A histidine from the HExxH motif, a common zinc-binding signature, marks the site on this target, an ImmA/IrrE family metallo-endopeptidase from Bacteroidota. All structures and outcomes here are computed predictions rather than measurements, and real binding may differ.

Target: MKNRLFKLFLCLFGMVYGLNAQNSVNVDGRLQPILNEFLEQCNLYHIDYHSKLFQLQGIDIVNNLPLEEHNTVLGMVSRDNSGNIDNIYISWAALLDNEILKVVAFHEFAHHFLDYKHTCNDCNEIMAETNTSYFNIARNWDEQVQQLFMTSPVYMSLQKDGSISPTHSF

Starting minibinder, 63 residues: MADFERGIAEQKAKRAGDEARVMPEKDTKGDDFILILFKDPSNKATFVMVDSKGKAFELKLKQ

The predicted pose of the binder on its target:
Amino acid sequence: MKNRLFKLFLCLFGMVYGLNAQNSVNVDGRLQPILNEFLEQCNLYHIDYHSKLFQLQGIDIVNNLPLEEHNTVLGMVSRDNSGNIDNIYISWAALLDNEILKVVAFHEFAHHFLDYKHTCNDCNEIMAETNTSYFNIARNWDEQVQQLFMTSPVYMSLQKDGSISPTHSF
Amino acid sequence: MADFERGIAEQKAKRAGDEARVMPEKDTKGDDFILILFKDPSNKATFVMVDSKGKAFELKLKQ
């Protein structure tokens, strides 16, 4: 018993050591403040983001997303063979405007942390598949974020299970 | 004058009254292009790519 407990303790330290050697999330410094804002919203809605965060290898700004004659991809997630998101990519094109950058980043974070699919093809919502409404979304940011979190699959699941946040019992 | 400048001027003329922000870029092959973000008076966003020959492409913004 005591020898097994000592070995279990060493294994736990070894596991933590191995995790530190392999699994730090690489976050682009321009995206880190936006991620922090998103995770604070998760806290306000009692959404535990930690396991989802540690699934990610990276959150990066890249210049190799599809750019074609008639469309560009401003953000995307990559998935492993099991369908789990392992990277989030934001296009350099989004750096043209900080409001666009924030909306695109929240859109991709919502796919991962909130289990969102697209809510419409082209509408005034953060989770639209195509979006020309970035500046209107940014003008109503607090309401847009509130609706994003309140109507998310993850939050609605918590309410259904009776894990309702006091902040949203109004 | 370079074809980029002519292409940019043509796009700005088509969207007189819009705000424009311009960013030079390179693709993965190293070819130059220009991205233009237009914001119309109703706050609608339009991205336009201008290639090195001044040809312009209006882009759908997927996310």
């Amino acid at each position: 018993m005591k020898n097994r407990l000592f070995k279990l303790f060493l294994c736990l330290f070894g596991m933590v050591y191995g995790l530190n050697a392999q699994n730090s999330v690489n976050v682009d410094g321009r995206l880190q403040p936006i991620l922090n804002e998103f995770l604070e919203q998760c806290n306000l809605y009692h959404i535990d983001y930690h396991s989802k965060l540690f699934q990610l290898q990276g959150i990066d700004i890249v210049n190799n997303l599809p750019l074609e004659e008639h469309n560009t991809v401003l953000g995307m997630v990559s998935r492993d063979n099991s369908g789990n998101i392992d990277n989030i990519y934001i296009s350099w094109a989004a750096l043209l405007d900080n409001e666009i950058l924030k909306v695109v980043a929240f859109h991709e974070f919502a796919h991962h942390f909130l289990d969102y699919k697209h809510t419409c093809n082209d509408c005034n919502e953060i989770m639209a598949e195509t979006n020309t409404s970035y500046f209107n979304i940014a003008r109503n940011w607090d309401e847009q974020v509130q609706q994003l979190f309140m109507t998310s699959p993850v939050y609605m699941s918590l309410q259904k299970d009776g894990s309702i946040s006091p902040t949203h019992s109004f | 004058m370079a074809d980029f400048e002519r292409g940019i001027a043509e796009q700005k003329a088509k969207r007189a009254g819009d705000e424009a922000r311009v960013m030079p870029e390179k693709d993965t092959k190293g070819d130059d292009f220009i991205l233009i973000l237009f914001k119309d008076p109703s706050n609608k966003a339009t991205f336009v790519m201008v290639d090195s020959k001044g040809k312009a492409f209006e882009l759908k913004l997927k996310q």

That histidine, His107, meets the binder's terminal Gln63. Just before it, binder residues 60 to 62 form a strand whose backbone pairs with target His70, Thr72, Leu74 and Asn131. The binder's sheet covers a hydrophobic patch made of target Trp92, Ala93, Leu96 and Ile100. Each trial mutates the template, meaning the best binder so far.

Lys60 to Met ranks worse than the start. The backbone hydrogen bonds to target His70 and Thr72 persist, and methionine adds packing against Asn71 and Thr130. The contacts alone do not explain the loss.

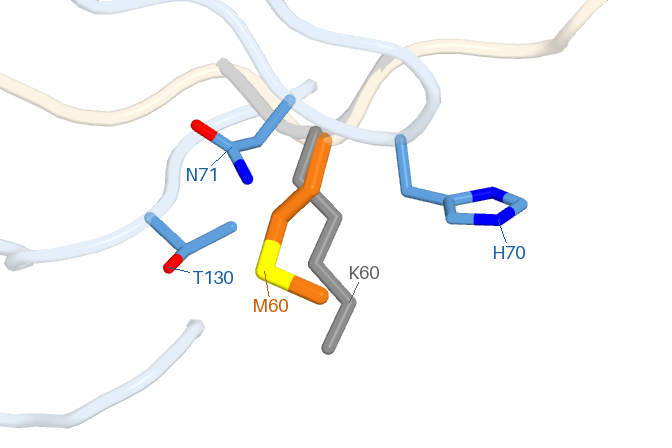
Lys60 to Met beside target His70, Asn71 and Thr130, with the old side chain gray, the new one orange and target residues blue. The close-ups each come from a single predicted structure, whose polar contacts are dashed; the description keeps to bonds found in a majority of the models.

Gln63 to Ile leaves computed binding about level. Glutamine's side chain hydrogen-bonds to target His107, Tyr134 and the backbone of Ile126 and Ala128. Isoleucine trades these bonds for hydrophobic contact with Leu74 and Val104, apparently an even exchange. The template keeps glutamine.

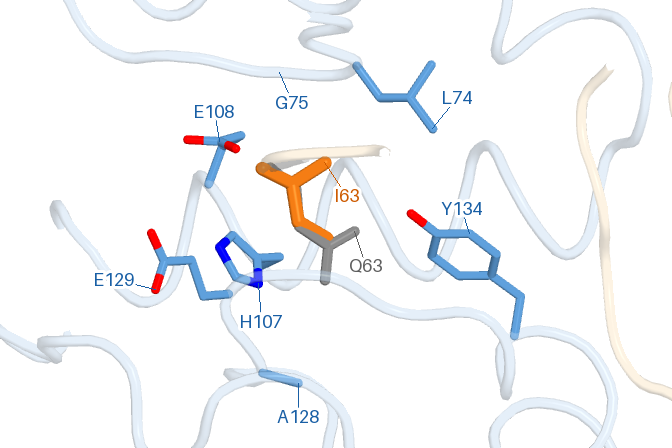
Gln63 to Ile among target Leu74, His107, Ala128 and Tyr134.

Phe47 to Gln is predicted to strengthen binding and enters the template. The ring rests on target Ala93, Leu96 and Ile100, whereas glutamine only grazes Thr72, Leu74, Ala93 and Leu96. This lighter contact offers no clear reason for the gain.

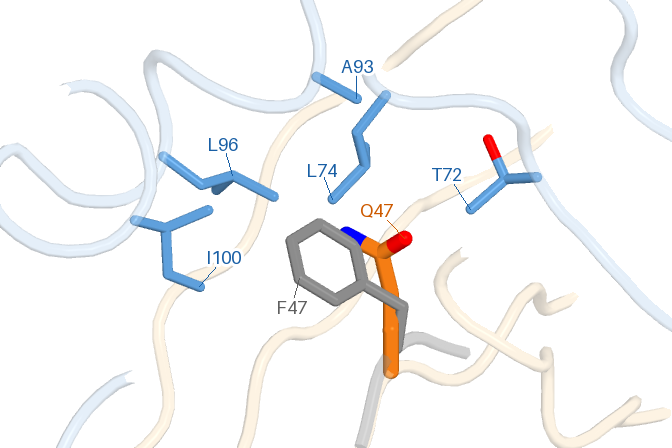
Phe47 to Gln with target Thr72, Leu74, Ala93, Leu96 and Ile100.

Lys60 to Glu brings a large predicted loss. Like methionine, glutamate keeps the backbone pairing and lies against target Asn71 and Thr130. Its negative charge may account for the steeper fall, since the neighbouring target loops carry Glu68, Glu69 and Glu129.

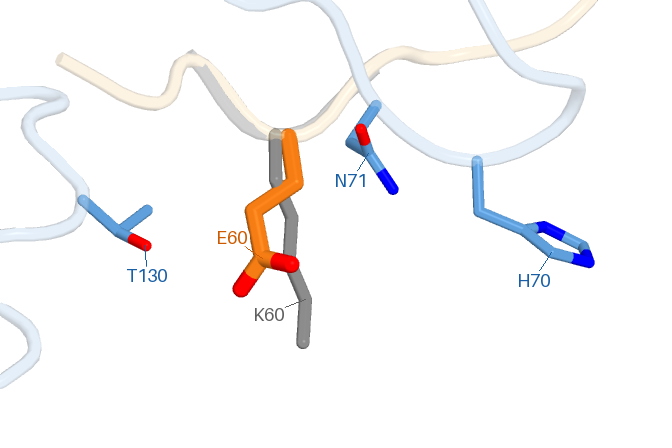
Lys60 to Glu near target His70, Asn71 and Thr130.

With Asn43 to Asp, computed binding goes down. Aspartate retains asparagine's contact with target Phe135 and adds a salt bridge to Arg139. The new pair may not repay the cost of drawing two charges away from water.

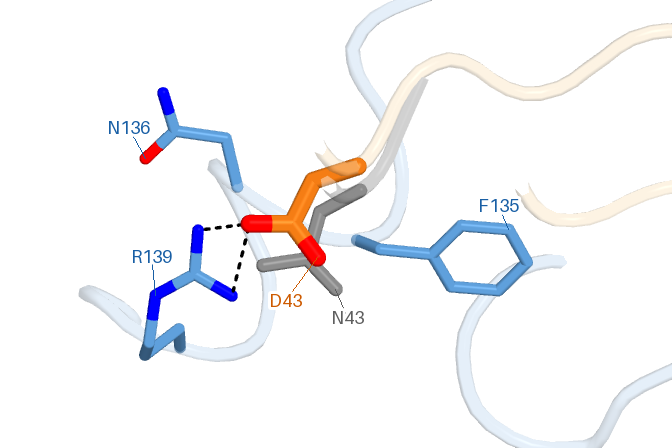
Asn43 to Asp beside target Phe135, Asn136 and Arg139.

Ala2 to Glu, Leu61 to Ala and Gln63 to Ile together rank far worse. The binder can no longer be placed reliably on the target. In the template, Ala2 has no lasting target contact, while Leu61 sits against target Leu74 and Tyr134. Ile63 is neutral in its earlier trial, so suspicion falls on position 61.

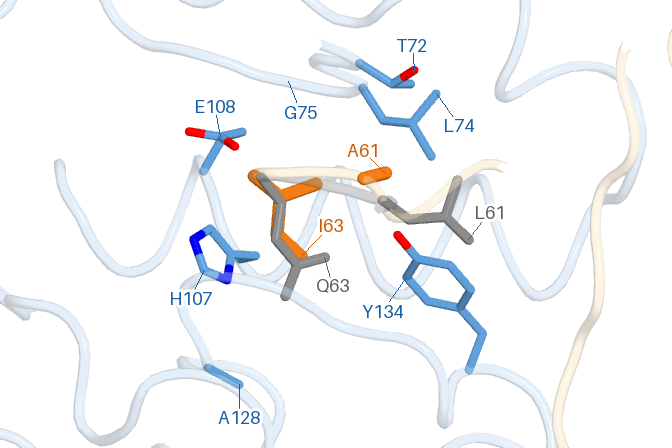
Gln63 to Ile and Leu61 to Ala with target Leu74, His107 and Tyr134.

Lys39 to Arg with Leu61 to Ala is predicted to weaken binding sharply. The template's Lys39 leans on target Phe135, but the variant's placement is too uncertain to say what arginine does. Ala61 is the mutation shared with the previous trial.

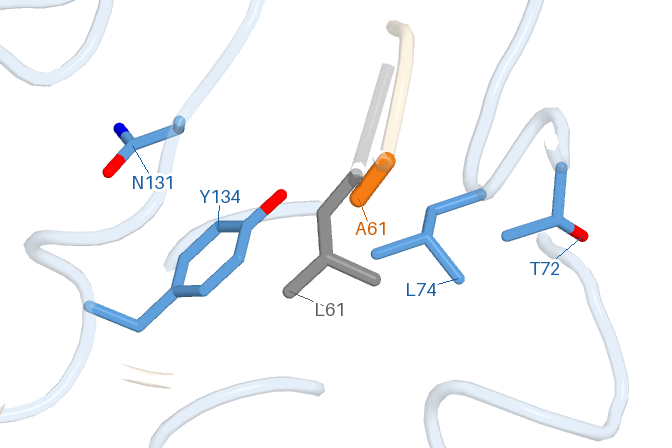
Leu61 to Ala among target Thr72, Leu74, Asn131 and Tyr134.

Leu61 to Ala alone also ranks far worse, again without a dependable bound structure. This mutation is therefore enough to cause a large loss. In this template, leucine's reach to target Leu74 and Tyr134 probably holds the terminal strand in place.

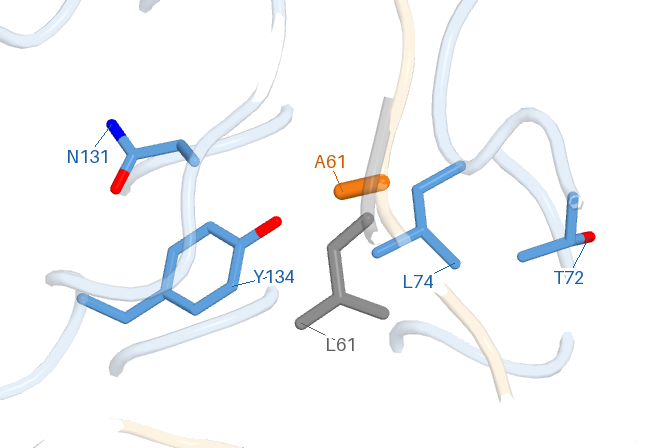
Leu61 to Ala facing target Thr72, Leu74, Asn131 and Tyr134.

Combining Asn43 to Gly, Met49 to Ala and Leu61 to Pro sends computed binding far down. No clear binding mode emerges. The first two mutations remove side chains that touch target Phe135 and Leu67, and proline lacks the amide hydrogen used in strand pairing. Any of the three could contribute.

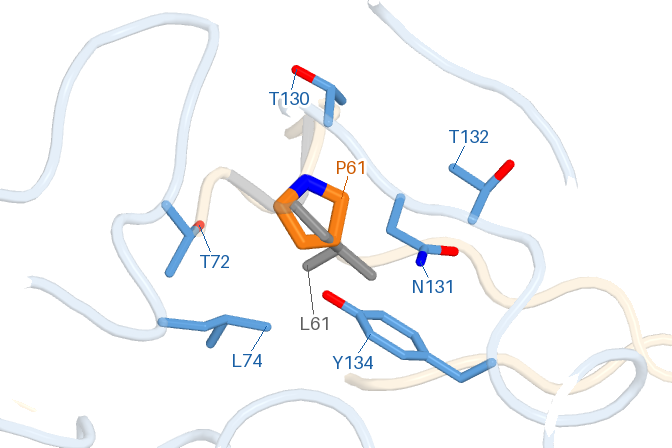
Leu61 to Pro with target Thr72, Leu74, Asn131 and Tyr134.

Lys39 to Arg, Met49 to Leu and Gln63 to Ile give a large predicted loss. The original residues touch target Phe135, Leu67 and His107 respectively. The new complex is too uncertain to interpret, so the cause stays open and the template still carries only Gln47 as a change.

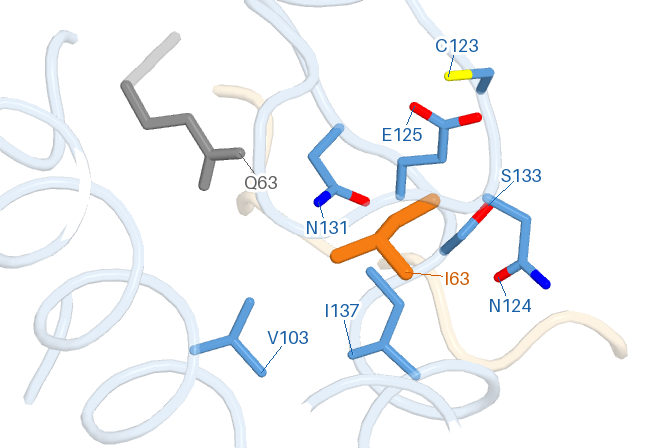
Gln63 to Ile, with the variant overlaid on the template's pose, near target Val103, Cys123, Glu125 and Asn131.

Phe33 to Val, Lys39 to Arg and Gln47 back to Phe rank better, and all three are carried forward. Valine gives up most of the ring's contact with target Leu67, while binder Asp27 now packs there and binder Thr28 hydrogen-bonds to its backbone. Arg39 stays against target Phe135 and adds salt bridges to Asp97 and Glu99. Phe47 again covers target Ala93, Leu96 and Ile100. Charge pairing and the new backbone bonds are plausible sources of the gain, but no mutation is isolated.

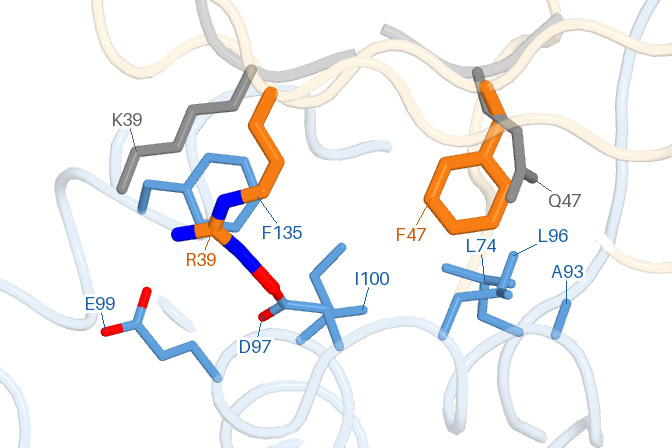
Gln47 to Phe and Lys39 to Arg with target Leu96, Asp97, Glu99, Ile100 and Phe135.

Met23 to Phe with Thr28 to Trp ranks far worse. Phenylalanine touches target Trp92 and Leu96, as methionine does. Tryptophan lies on target Leu67 and Glu68 but forfeits threonine's hydrogen bonds to Leu67. Binder Asp27 also leaves Leu67, and Arg39 loses its bridge to target Asp97. Disruption around the Thr28 loop seems a likely cause, though Phe23 may share the cost.

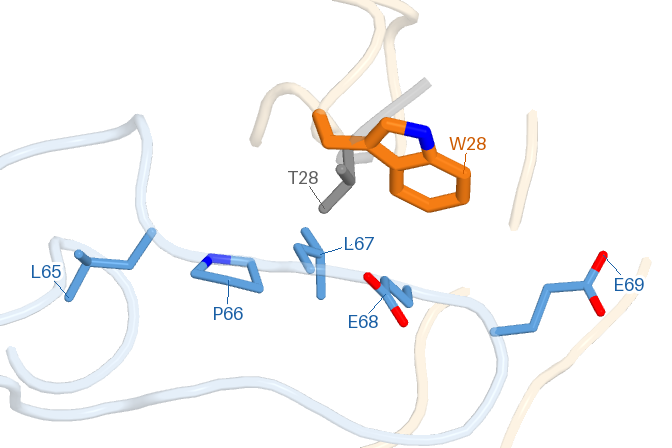
Thr28 to Trp along target Pro66, Leu67, Glu68 and Glu69.

Glu25 to Met yields a large predicted gain and joins the template. Glutamate only brushes target Leu67 and Trp92, whereas methionine settles against Leu67 and Ala93. A flexible nonpolar chain presumably suits this hydrophobic edge much better than a carboxylate that needs water.

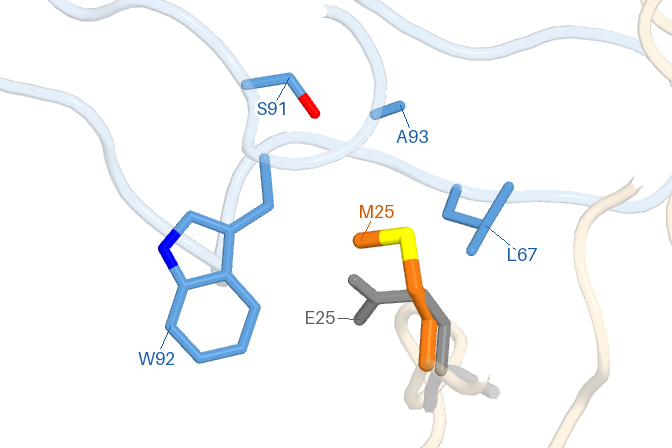
Glu25 to Met beside target Leu67, Ser91, Trp92 and Ala93.

With Lys60 to Gln and Leu61 to Ala, computed binding goes up, and the template takes both. The strand keeps its backbone bonds. Lys60 by now touches target Asn71 and Thr130, and glutamine retains only Thr130. Ala61 loses target Tyr134 but still meets Leu74, while binder Phe47 shifts from target Ala93 to Thr72 and Leu74. That ring may compensate for the smaller side chain, since every earlier Ala61 variant has Gln47. Other positions differ too, so this remains an inference, and neither mutation earns the credit alone.

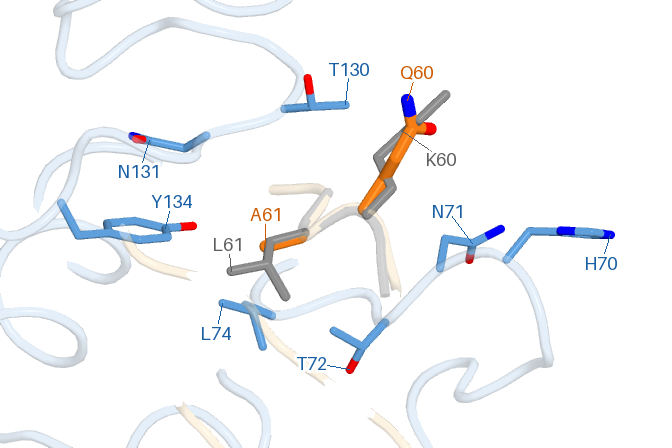
Leu61 to Ala and Lys60 to Gln with target Thr72, Leu74, Thr130 and Tyr134.

Phe47 to Asp is predicted to weaken binding greatly. The ring spans target Thr72, Leu74, Leu96 and Ile100, and with aspartate the binder has no well-defined position. Neutral glutamine is favored here in an earlier template, so the trouble may be a charge on a nonpolar surface, or greater reliance on the ring once position 61 is alanine.

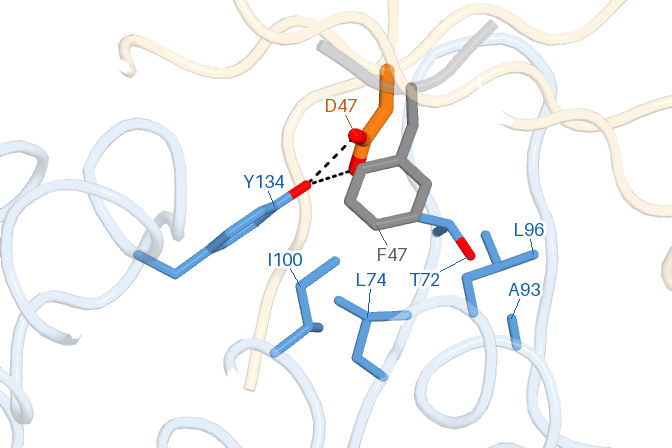
Phe47 to Asp among target Thr72, Leu74, Leu96 and Ile100.

Phe38 to Val ranks worse. Phenylalanine makes only glancing contact with target Phe135, and valine has no consistent partner. Binder Arg21 loses its salt bridge to target Asp97, although other contacts appear, including a hydrogen bond from binder Asn43 to target Asn136. The effect may be indirect, through the packing of the binder's own sheet.

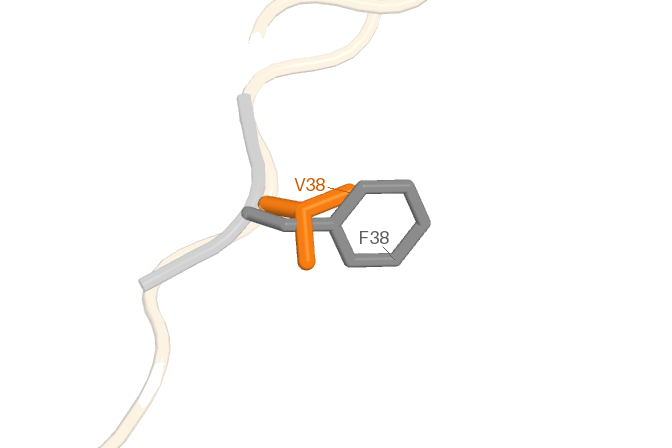
Phe38 to Val, with no target residue near enough to draw.

The best design is thus the template carrying Glu25 to Met, Phe33 to Val, Lys39 to Arg, Lys60 to Gln and Leu61 to Ala. It ranks far better than the start, and its interface is predicted with confidence.

Final sequence: MADFERGIAEQKAKRAGDEARVMPMKDTKGDDVILILFRDPSNKATFVMVDSKGKAFELQAKQ

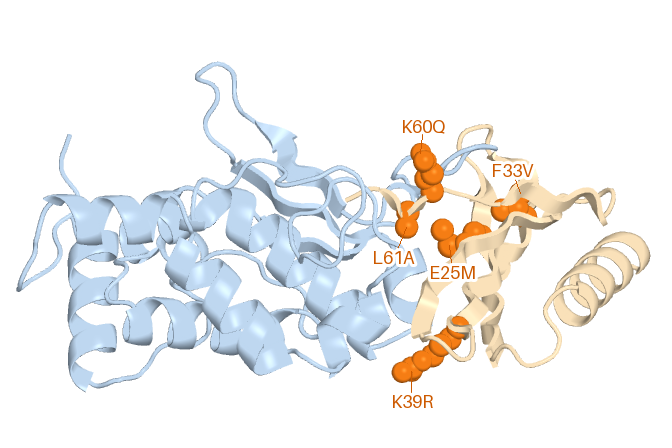
The final complex, with the target pale blue, the binder pale orange and side chains that differ from the start as orange spheres.

Against this target, the predictions favor a strand at binder positions 60 to 62 that pairs with the target backbone, followed by glutamine or isoleucine at 63 beside target His107. They favor nonpolar side chains at binder positions 23, 25, 35, 37 and 47 over target Leu67 and the patch around Leu96, with Met25 the clearest single gain. Position 47 also accepts glutamine when Leu61 is present. Around this core, the best design has Thr28 bonding to the backbone of target Leu67, and Arg21 and Arg39 pairing with target Asp97 and Glu99.

The predictions disfavor acidic residues at binder positions 25, 43, 47 and 60, as well as methionine at 60 and valine at 38. Tryptophan at 28 and proline at 61 are suspect, though seen only in combinations. Leu61 and Phe47 may back each other up near target Leu74: designs lacking either one can rank well, but every variant lacking both ranks far worse.